# A minibinder on the surface of NuoE

The surface covered in this case is a largely nonpolar stretch of NADH-quinone oxidoreductase subunit NuoE, formed by short helices and the loops beside them. A 67-residue helical minibinder lies across it.

Target sequence: MKQTTTRQFEKICEILDRYERKPAKLIPILQAVQAEYRYLPKEALAYVATALGLSPSSVFGVATFYAHFALTPKGKYVVHVCDGTACHVKNSESLLAAIRKKLALKEGKNTTDDLLFTVETVSCLGACGLAPVMVVNEVVHGMMTPAKCDEVLDKILESEATQ

Starting binder: PSPEYREMVREKVEFFKRFLEEYIRTGNEDKREILIQMSQIAIKYFRFMGDEELVRFFEAALRFLQQ

Predicted structure:
Amino acid sequence: MKQTTTRQFEKICEILDRYERKPAKLIPILQAVQAEYRYLPKEALAYVATALGLSPSSVFGVATFYAHFALTPKGKYVVHVCDGTACHVKNSESLLAAIRKKLALKEGKNTTDDLLFTVETVSCLGACGLAPVMVVNEVVHGMMTPAKCDEVLDKILESEATQ
Amino acid sequence: PSPEYREMVREKVEFFKRFLEEYIRTGNEDKREILIQMSQIAIKYFRFMGDEELVRFFEAALRFLQQ
């Protein structure tokens, strides 16, 4: 259940007890909560703050301080597209549009409803010689065209359909 | 660096300074431990980003916290 209610806090209580409810263990506690829920629900952060005697703003600030923590769910496959200046010359805007169209992502939305994909732009992937570049969970796909993009994403979709 | 990066840096540093000030004011050892971990995380992140000014900032904070 991803819905957080009073009855949903049992897993968080187990995590808190594992760390002896010590406020000094806040970061490991948040790491364990994210491992359990795949993100940090705001209700979970509030519950952790109360349990540790820390202000909610402090817990939220620590959670957002570490870029590794996810405050909204991310998809199983994270697709990175470079939007740096060099990659604009290689038409990375067209690649991003093709990815968003393929995944049916509406404007303002970066994660598919089934939580399979999240699409993000990054300033530089360090692979401009291979531009346009798409990276899926650290696997680099260079020299991308819309047709290659469809092919790569279709393979992932086929793999997930058989599971 | 992008305007989004500069805003993110400003927000993280502002939060860190407020949290550090609370530790200095209260002597709360739990907050000290959290600040140490935050500094270690920040040093790794800003070293990866190539922002040596912020690396030095968090390294100084870490030295202060570990006295």
């Amino acid at each position: 259940m991803k819905q957080t209610t009073t009855r949903q806090f049992e897993k968080i209580c187990e995590i808190l007890d594992r760390y002896e409810r010590k406020p000094a263990k806040l970061i490991p506690i948040l790491q364990a909560v994210q491992a359990e829920y795949r993100y940090l629900p705001k209700e979970a952060l509030a519950y952790v703050a109360t349990a540790l005697g820390l202000s909610p703003s402090s817990v939220f600030g620590v959670a957002t301080f570490y870029a590794h923590f996810a405050l909204t769910p991310k998809g199983k496959y994270v697709v990175h597209v470079c939007d740096g200046t060099a990659c604009h010359v290689k038409n990375s805007e067209s690649l991003l549009a093709a990815i968003r169209k393929k995944l049916a992502l509406k404007e303002g939305k970066n994660t598919t409803d089934d939580l399979l994909f999240t699409v993000e732009t990054v300033s530089c992937l360090g692979a401009c010689g291979l531009a346009p570049v798409m990276v899926v969970n650290e696997v680099v796909h260079g020299m991308m065209t819309p047709a290659k993009c469809d092919e790569v994403l279709d393979k992932i979709l086929e793999s997930e359909a058989t599971q | 660096p992008s305007p989004e990066y500069r805003e993110m840096v400003r927000e993280k540093v502002e939060f860190f300074k407020r949290f550090l000030e609370e530790y200095i004011r209260t002597g709360n050892e739990d907050k000290r431990e959290i600040l140490i971990q935050m500094s270690q995380i920040a040093i790794k992140y800003f070293r990866f980003m190539g922002d040596e000014e912020l690396v030095r900032f968090f390294e100084a904070a870490l030295r202060f916290l570990q006295q």

All structures and effects described here are computed, from predicted complexes assessed at their interface, and none is measured. Each step alters the parent, the best design so far. Changed residues belong to the binder, and the residues they touch belong to the target.

## The A24 loop and the F65 helix

Step 1 makes E33I and I34G in the binder's second helix, where both original residues touch A24 and I34 also meets L26. The pair is expected to hurt badly. No reliable pose emerges. Glycine removes a nonpolar side chain and weakens helices, a plausible cause, though the changes are not separated.

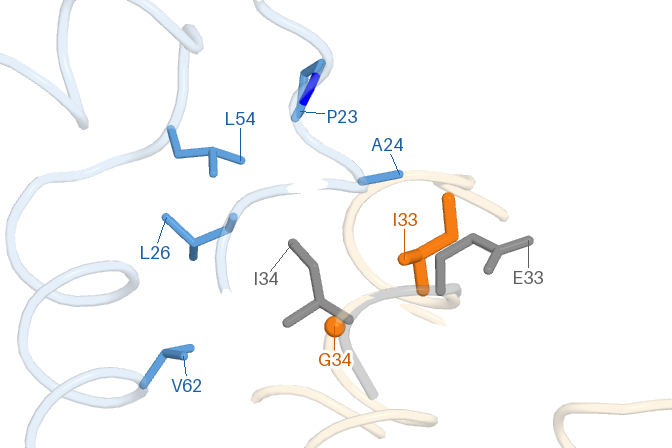
E33I and I34G are overlaid on the parent's pose near target A24 and L26, with old side chains gray, new ones orange and target residues blue. Throughout, dashed lines are the polar contacts of just the one model drawn; the description keeps to bonds found in a majority of the models.

Step 2 combines K12D and F19L in the first helix. K12 lies against F65 and hydrogen-bonds to the backbone of T64 and F65, while F19 grazes S58 and V62. Together they are expected to hurt, and the binder's placement becomes uncertain. Aspartate may sit poorly near backbone carbonyls, but F19L could also contribute.

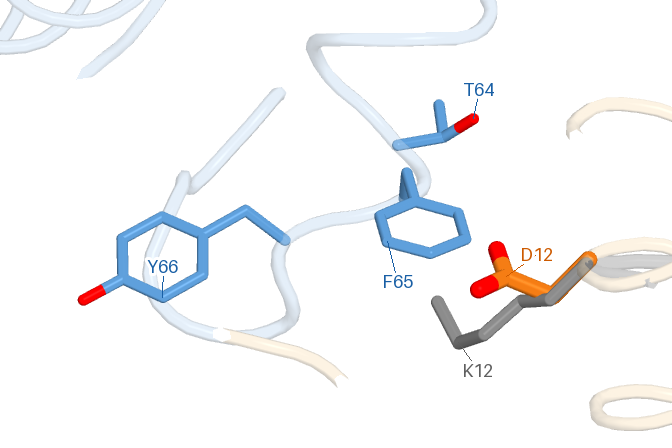
K12D is overlaid on the parent's pose beside target T64 and F65.

In step 3, D30R replaces a second-helix aspartate resting against P23 and A24. This is expected to hurt severely, leaving no dependable pose. Positive charge may be unwelcome at a loop that already carries the target's K22 and K25.

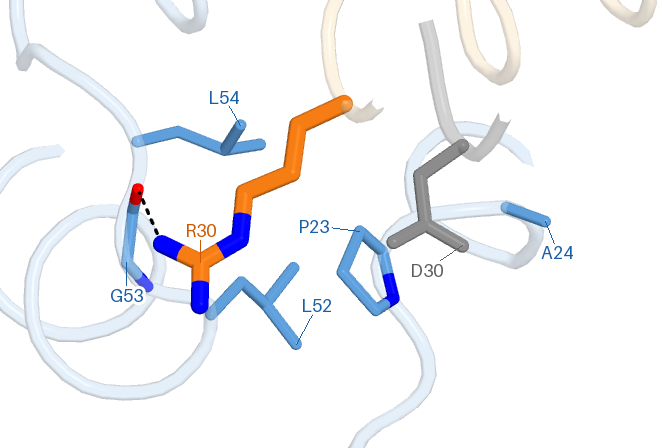
D30R is shown near target P23, A24 and L54.

Step 4, M38Q, alters a second-helix methionine that leans on F65. The change is expected to hurt greatly, and the model finds no convincing arrangement. Glutamine is similar in length, so the likely problem is a polar amide in a nonpolar contact.

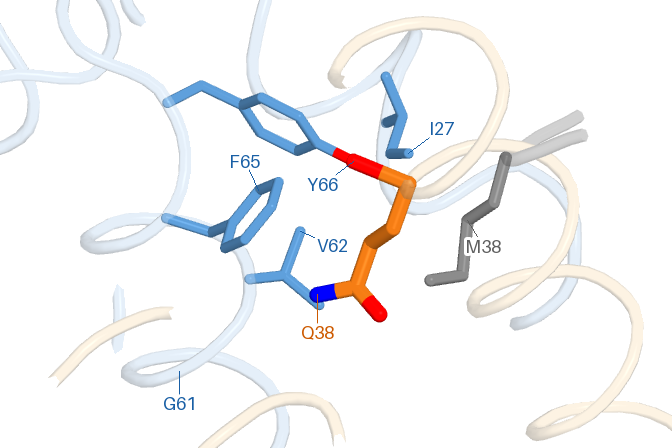
M38Q is shown with target I27, V62 and F65.

Step 5 makes F16T in the first helix and F58L in the third, replacing rings that both touch F65. The combination is expected to hurt. The pose is unresolved, perhaps because smaller side chains cover F65 poorly or loosen the binder's core.

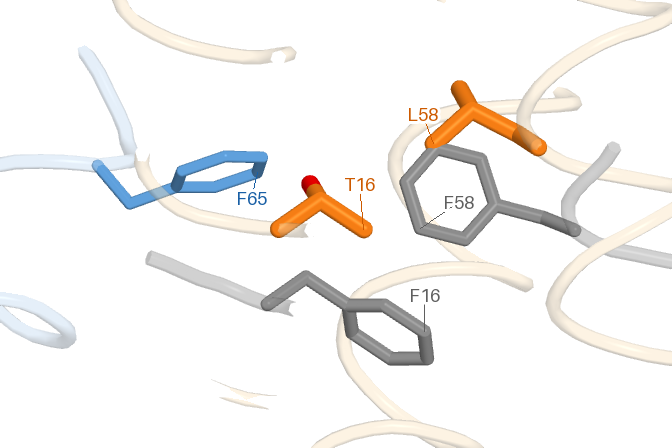
F16T and F58L are shown around target F65.

Step 6 pairs E33F with A42M along the second helix, at residues touching A24 and F65 respectively. It is expected to make little difference, so the parent stays. F33 still meets A24, and M42 reaches F69 as well as F65. The pose shifts, bringing binder M8 against H68 and F69 but costing binder F16 its F65 contact and binder Q37 its hydrogen bond to A24. Gains and losses may cancel.

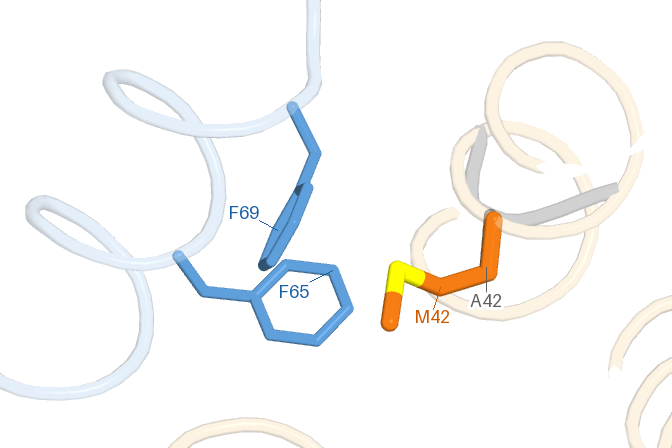
A42M is shown by target F65 and F69, with the parent overlaid on the new pose.

Step 7 brings F15R and I34L. F15, in the first helix, covers G61 and V62, while I34 meets A24 and L26. These are expected to hurt heavily, and no trustworthy pose remains. A charge on that nonpolar patch is suspect, although leucine's different branching may matter too.

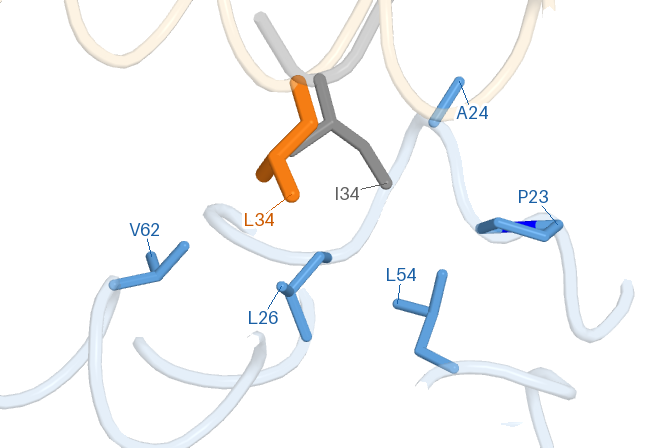
I34L is shown near target A24, L26 and V62.

Step 8 makes D30W, at the contact with P23 and A24, and R47K, at a second-helix position with no lasting target contact. The pair is expected to help and becomes the parent. W30 keeps both contacts and adds L54, while K47 stays clear of the target. Elsewhere, binder M8 gains H68 and binder K12 exchanges a backbone hydrogen bond for another to T64. Binder Q37 loses its bond to A24, and binder I41 leaves I27. Added nonpolar coverage may contribute, but neither change is tested alone.

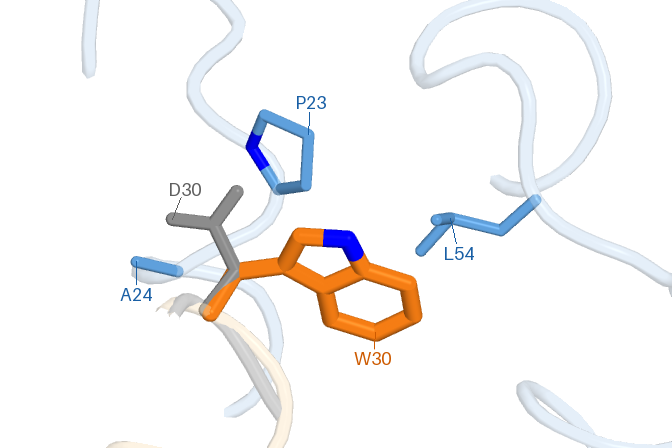
D30W is shown by target P23, A24 and L54, with the earlier parent overlaid on the new pose.

## Around F69

Step 9, K12G, removes a side chain that now hydrogen-bonds to T64 and touches T64, F65, H68 and F69. It is expected to help and is carried forward. G12 only brushes F65 and F69, while binder I41 regains I27. Removing a charged side chain from these rings may let the helices settle, which would also fit the earlier result with aspartate.

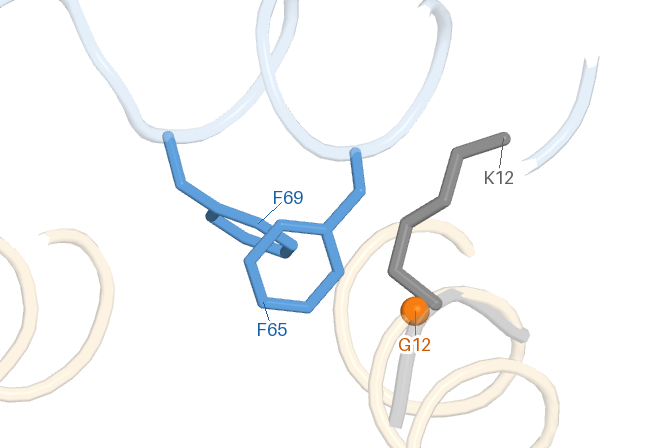
K12G is shown by target F65 and F69, with the earlier parent overlaid on the new pose.

Step 10 makes I41L and Y45E in the second helix. I41 touches I27, F69 and A70, and Y45 lies against F69 and P73. The changes are expected to hurt sharply, with no settled pose. Glutamate may cover F69 poorly, or leucine may misfit at position 41.

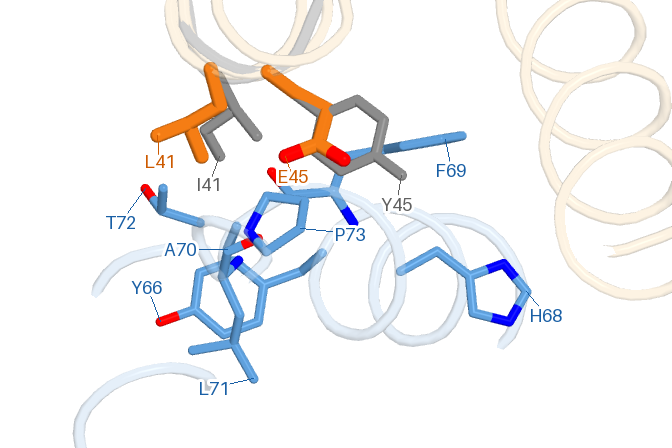
I41L and Y45E are overlaid on the parent's pose near target F69, A70 and P73.

Step 11 tries A42P, at the alanine facing F65. It is expected to hurt substantially, and the binder cannot be placed reliably. Proline lacks the backbone NH that a helix needs and probably distorts this central segment.

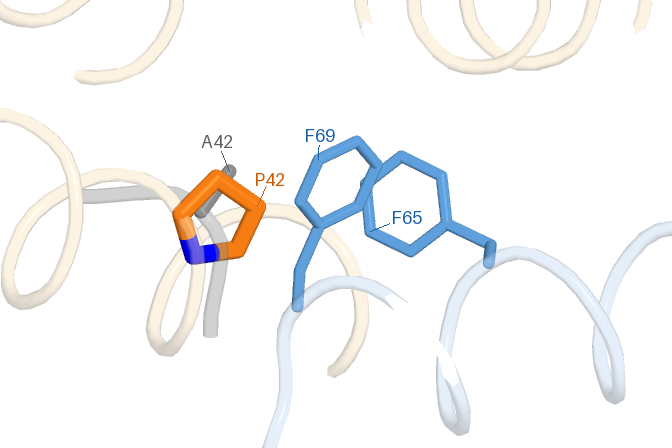
A42P is overlaid on the parent's pose beside target F65 and F69.

## The loops at either end

Step 12, F48Y, adds a hydroxyl to a second-helix ring touching P73, T111 and L115. The expected effect is neutral, and the parent is retained. Y48 keeps P73 and L115 but loses T111, suggesting a tolerant edge.

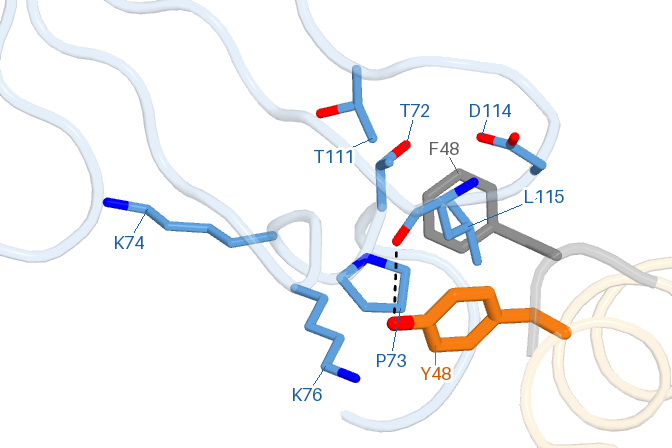
F48Y is shown with target P73, T111 and L115.

Step 13 combines W30V and M38I. W30 spans P23, A24 and L54, and M38 meets F65. The pair is expected neither to help nor to hurt, and is not kept. V30 retains only P23, while I38 touches I27 and F65. Binder F15 gains F65 and binder F19 gains V62, possibly offsetting the loss. Unlike glutamine, isoleucine keeps position 38 nonpolar.

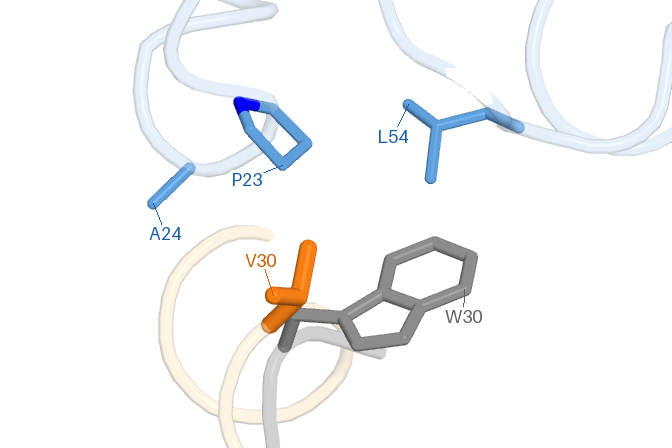
W30V is shown near target P23, A24 and L54.

Step 14 makes W30D and F48L, giving up the rings that face P23, A24 and L54 at one end and P73, T111 and L115 at the other. This is expected to help, and the variant becomes the parent. The restored D30 touches P23 and A24, L48 touches only L115, and binder F19 gains V62. The contacts do not readily explain the improvement, but tryptophan is evidently dispensable here.

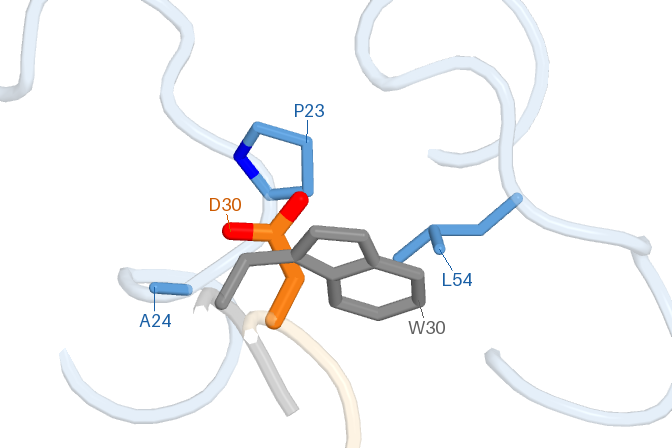
W30D is shown near target P23, A24 and L54.

## Along the binder's second helix

Step 15, A42W, enlarges the alanine against F65. It is expected to hurt markedly and yields no credible pose. Flexible methionine was accommodated here, so the rigid indole is probably too bulky.

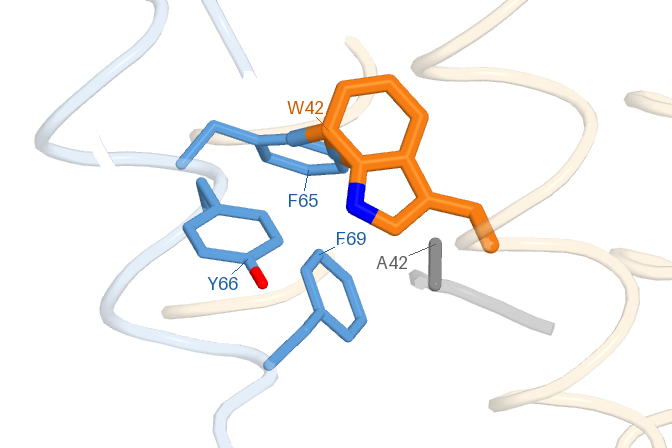
A42W is shown with target F65, Y66 and F69.

Step 16 pairs V9I with I41M. V9, in the first helix, skims F69, while I41 meets I27, Y66, F69 and A70. Little change is expected, and the parent stands. I9 now rests on F69 and M41 adds F65, but binder M8 loses F69. Nonpolar contact seems mostly to be redistributed.

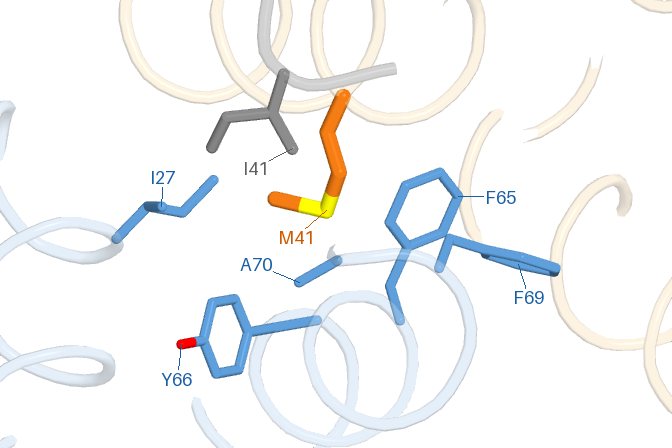
I41M is shown among target I27, F65, Y66, F69 and A70.

Step 17 makes Q37F and K44V. In this parent, Q37 hydrogen-bonds to the A24 backbone and touches I27, whereas K44 has no persistent target contact. The pair is expected to hurt considerably, leaving the pose in doubt. Phenylalanine cannot make that bond and may crowd the loop, while valine may weaken the helix.

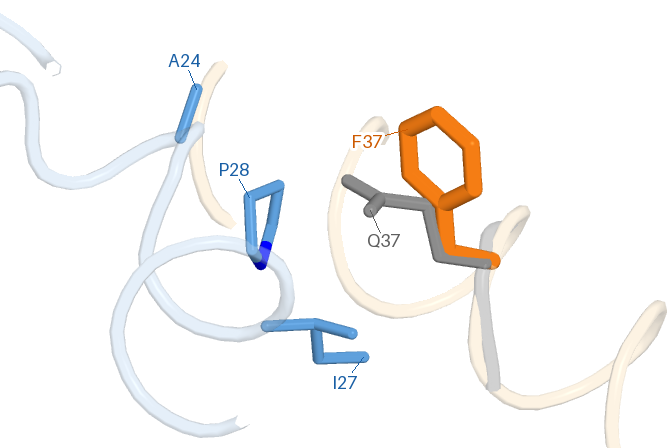
Q37F is overlaid on the parent's pose near target A24, I27 and P28.

Step 18 makes Y45R and L48I, at residues touching F69 and L115 respectively. The result is expected to be about level with the parent and is not adopted. R45 meets F69 and P73 and hydrogen-bonds to the L71 backbone, while I48 has no regular contact. Arginine's long chain may stand in for the ring in a way glutamate cannot.

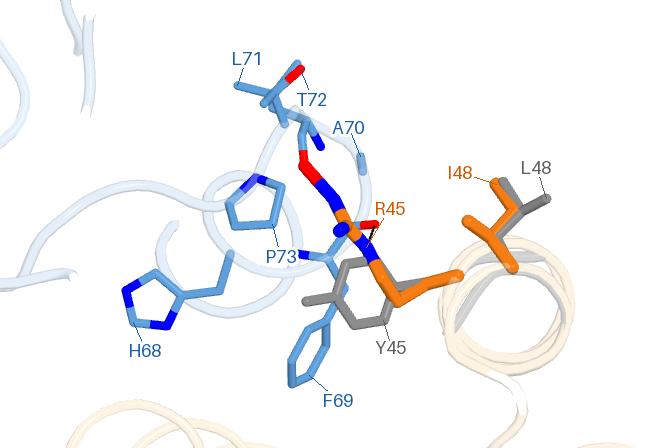
Y45R and L48I are shown near target F69, L71 and P73, with the parent overlaid on the new pose.

## The interface as a whole

The best design is that of step 14, which differs from the start by K12G, R47K and F48L. It is predicted to be far better than the starting binder, with a confidently modelled interface.

Final binder: PSPEYREMVREGVEFFKRFLEEYIRTGNEDKREILIQMSQIAIKYFKLMGDEELVRFFEAALRFLQQ

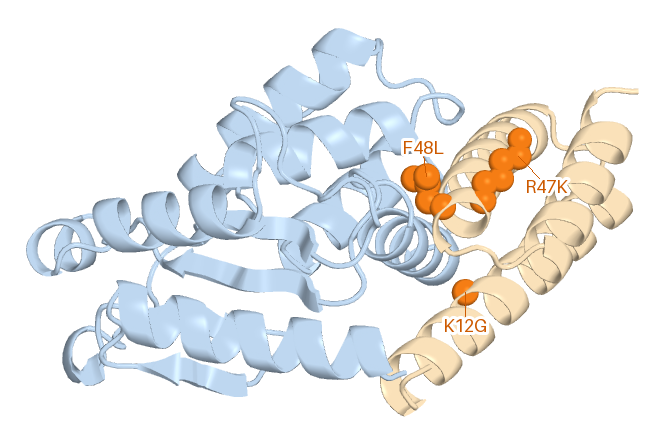
The final complex shows the target in pale blue, the binder in pale orange and side chains that differ from the start as orange spheres.

The predictions favor nonpolar coverage of the target's F65 and F69. Binder F16, M38, A42 and F58 surround F65, while binder M8, I41, Y45 and F46 meet F69. Position 38 suits methionine or isoleucine, 41 isoleucine or methionine, and 45 tyrosine or arginine. Position 42 accepts alanine or methionine, and glycine is preferred to lysine at 12.

Toward the target's A24 loop and V62, the predictions support keeping binder F15, F19, I34 and the hydrogen-bonding Q37, though these were changed only in pairs. Binder positions 30 and 48 tolerate several sizes, with aspartate and leucine the best combination tried.

The clearest things to avoid in the binder are arginine at 30, a polar amide at 38, and proline or tryptophan at 42. Added contacts alone do not ensure better predicted binding.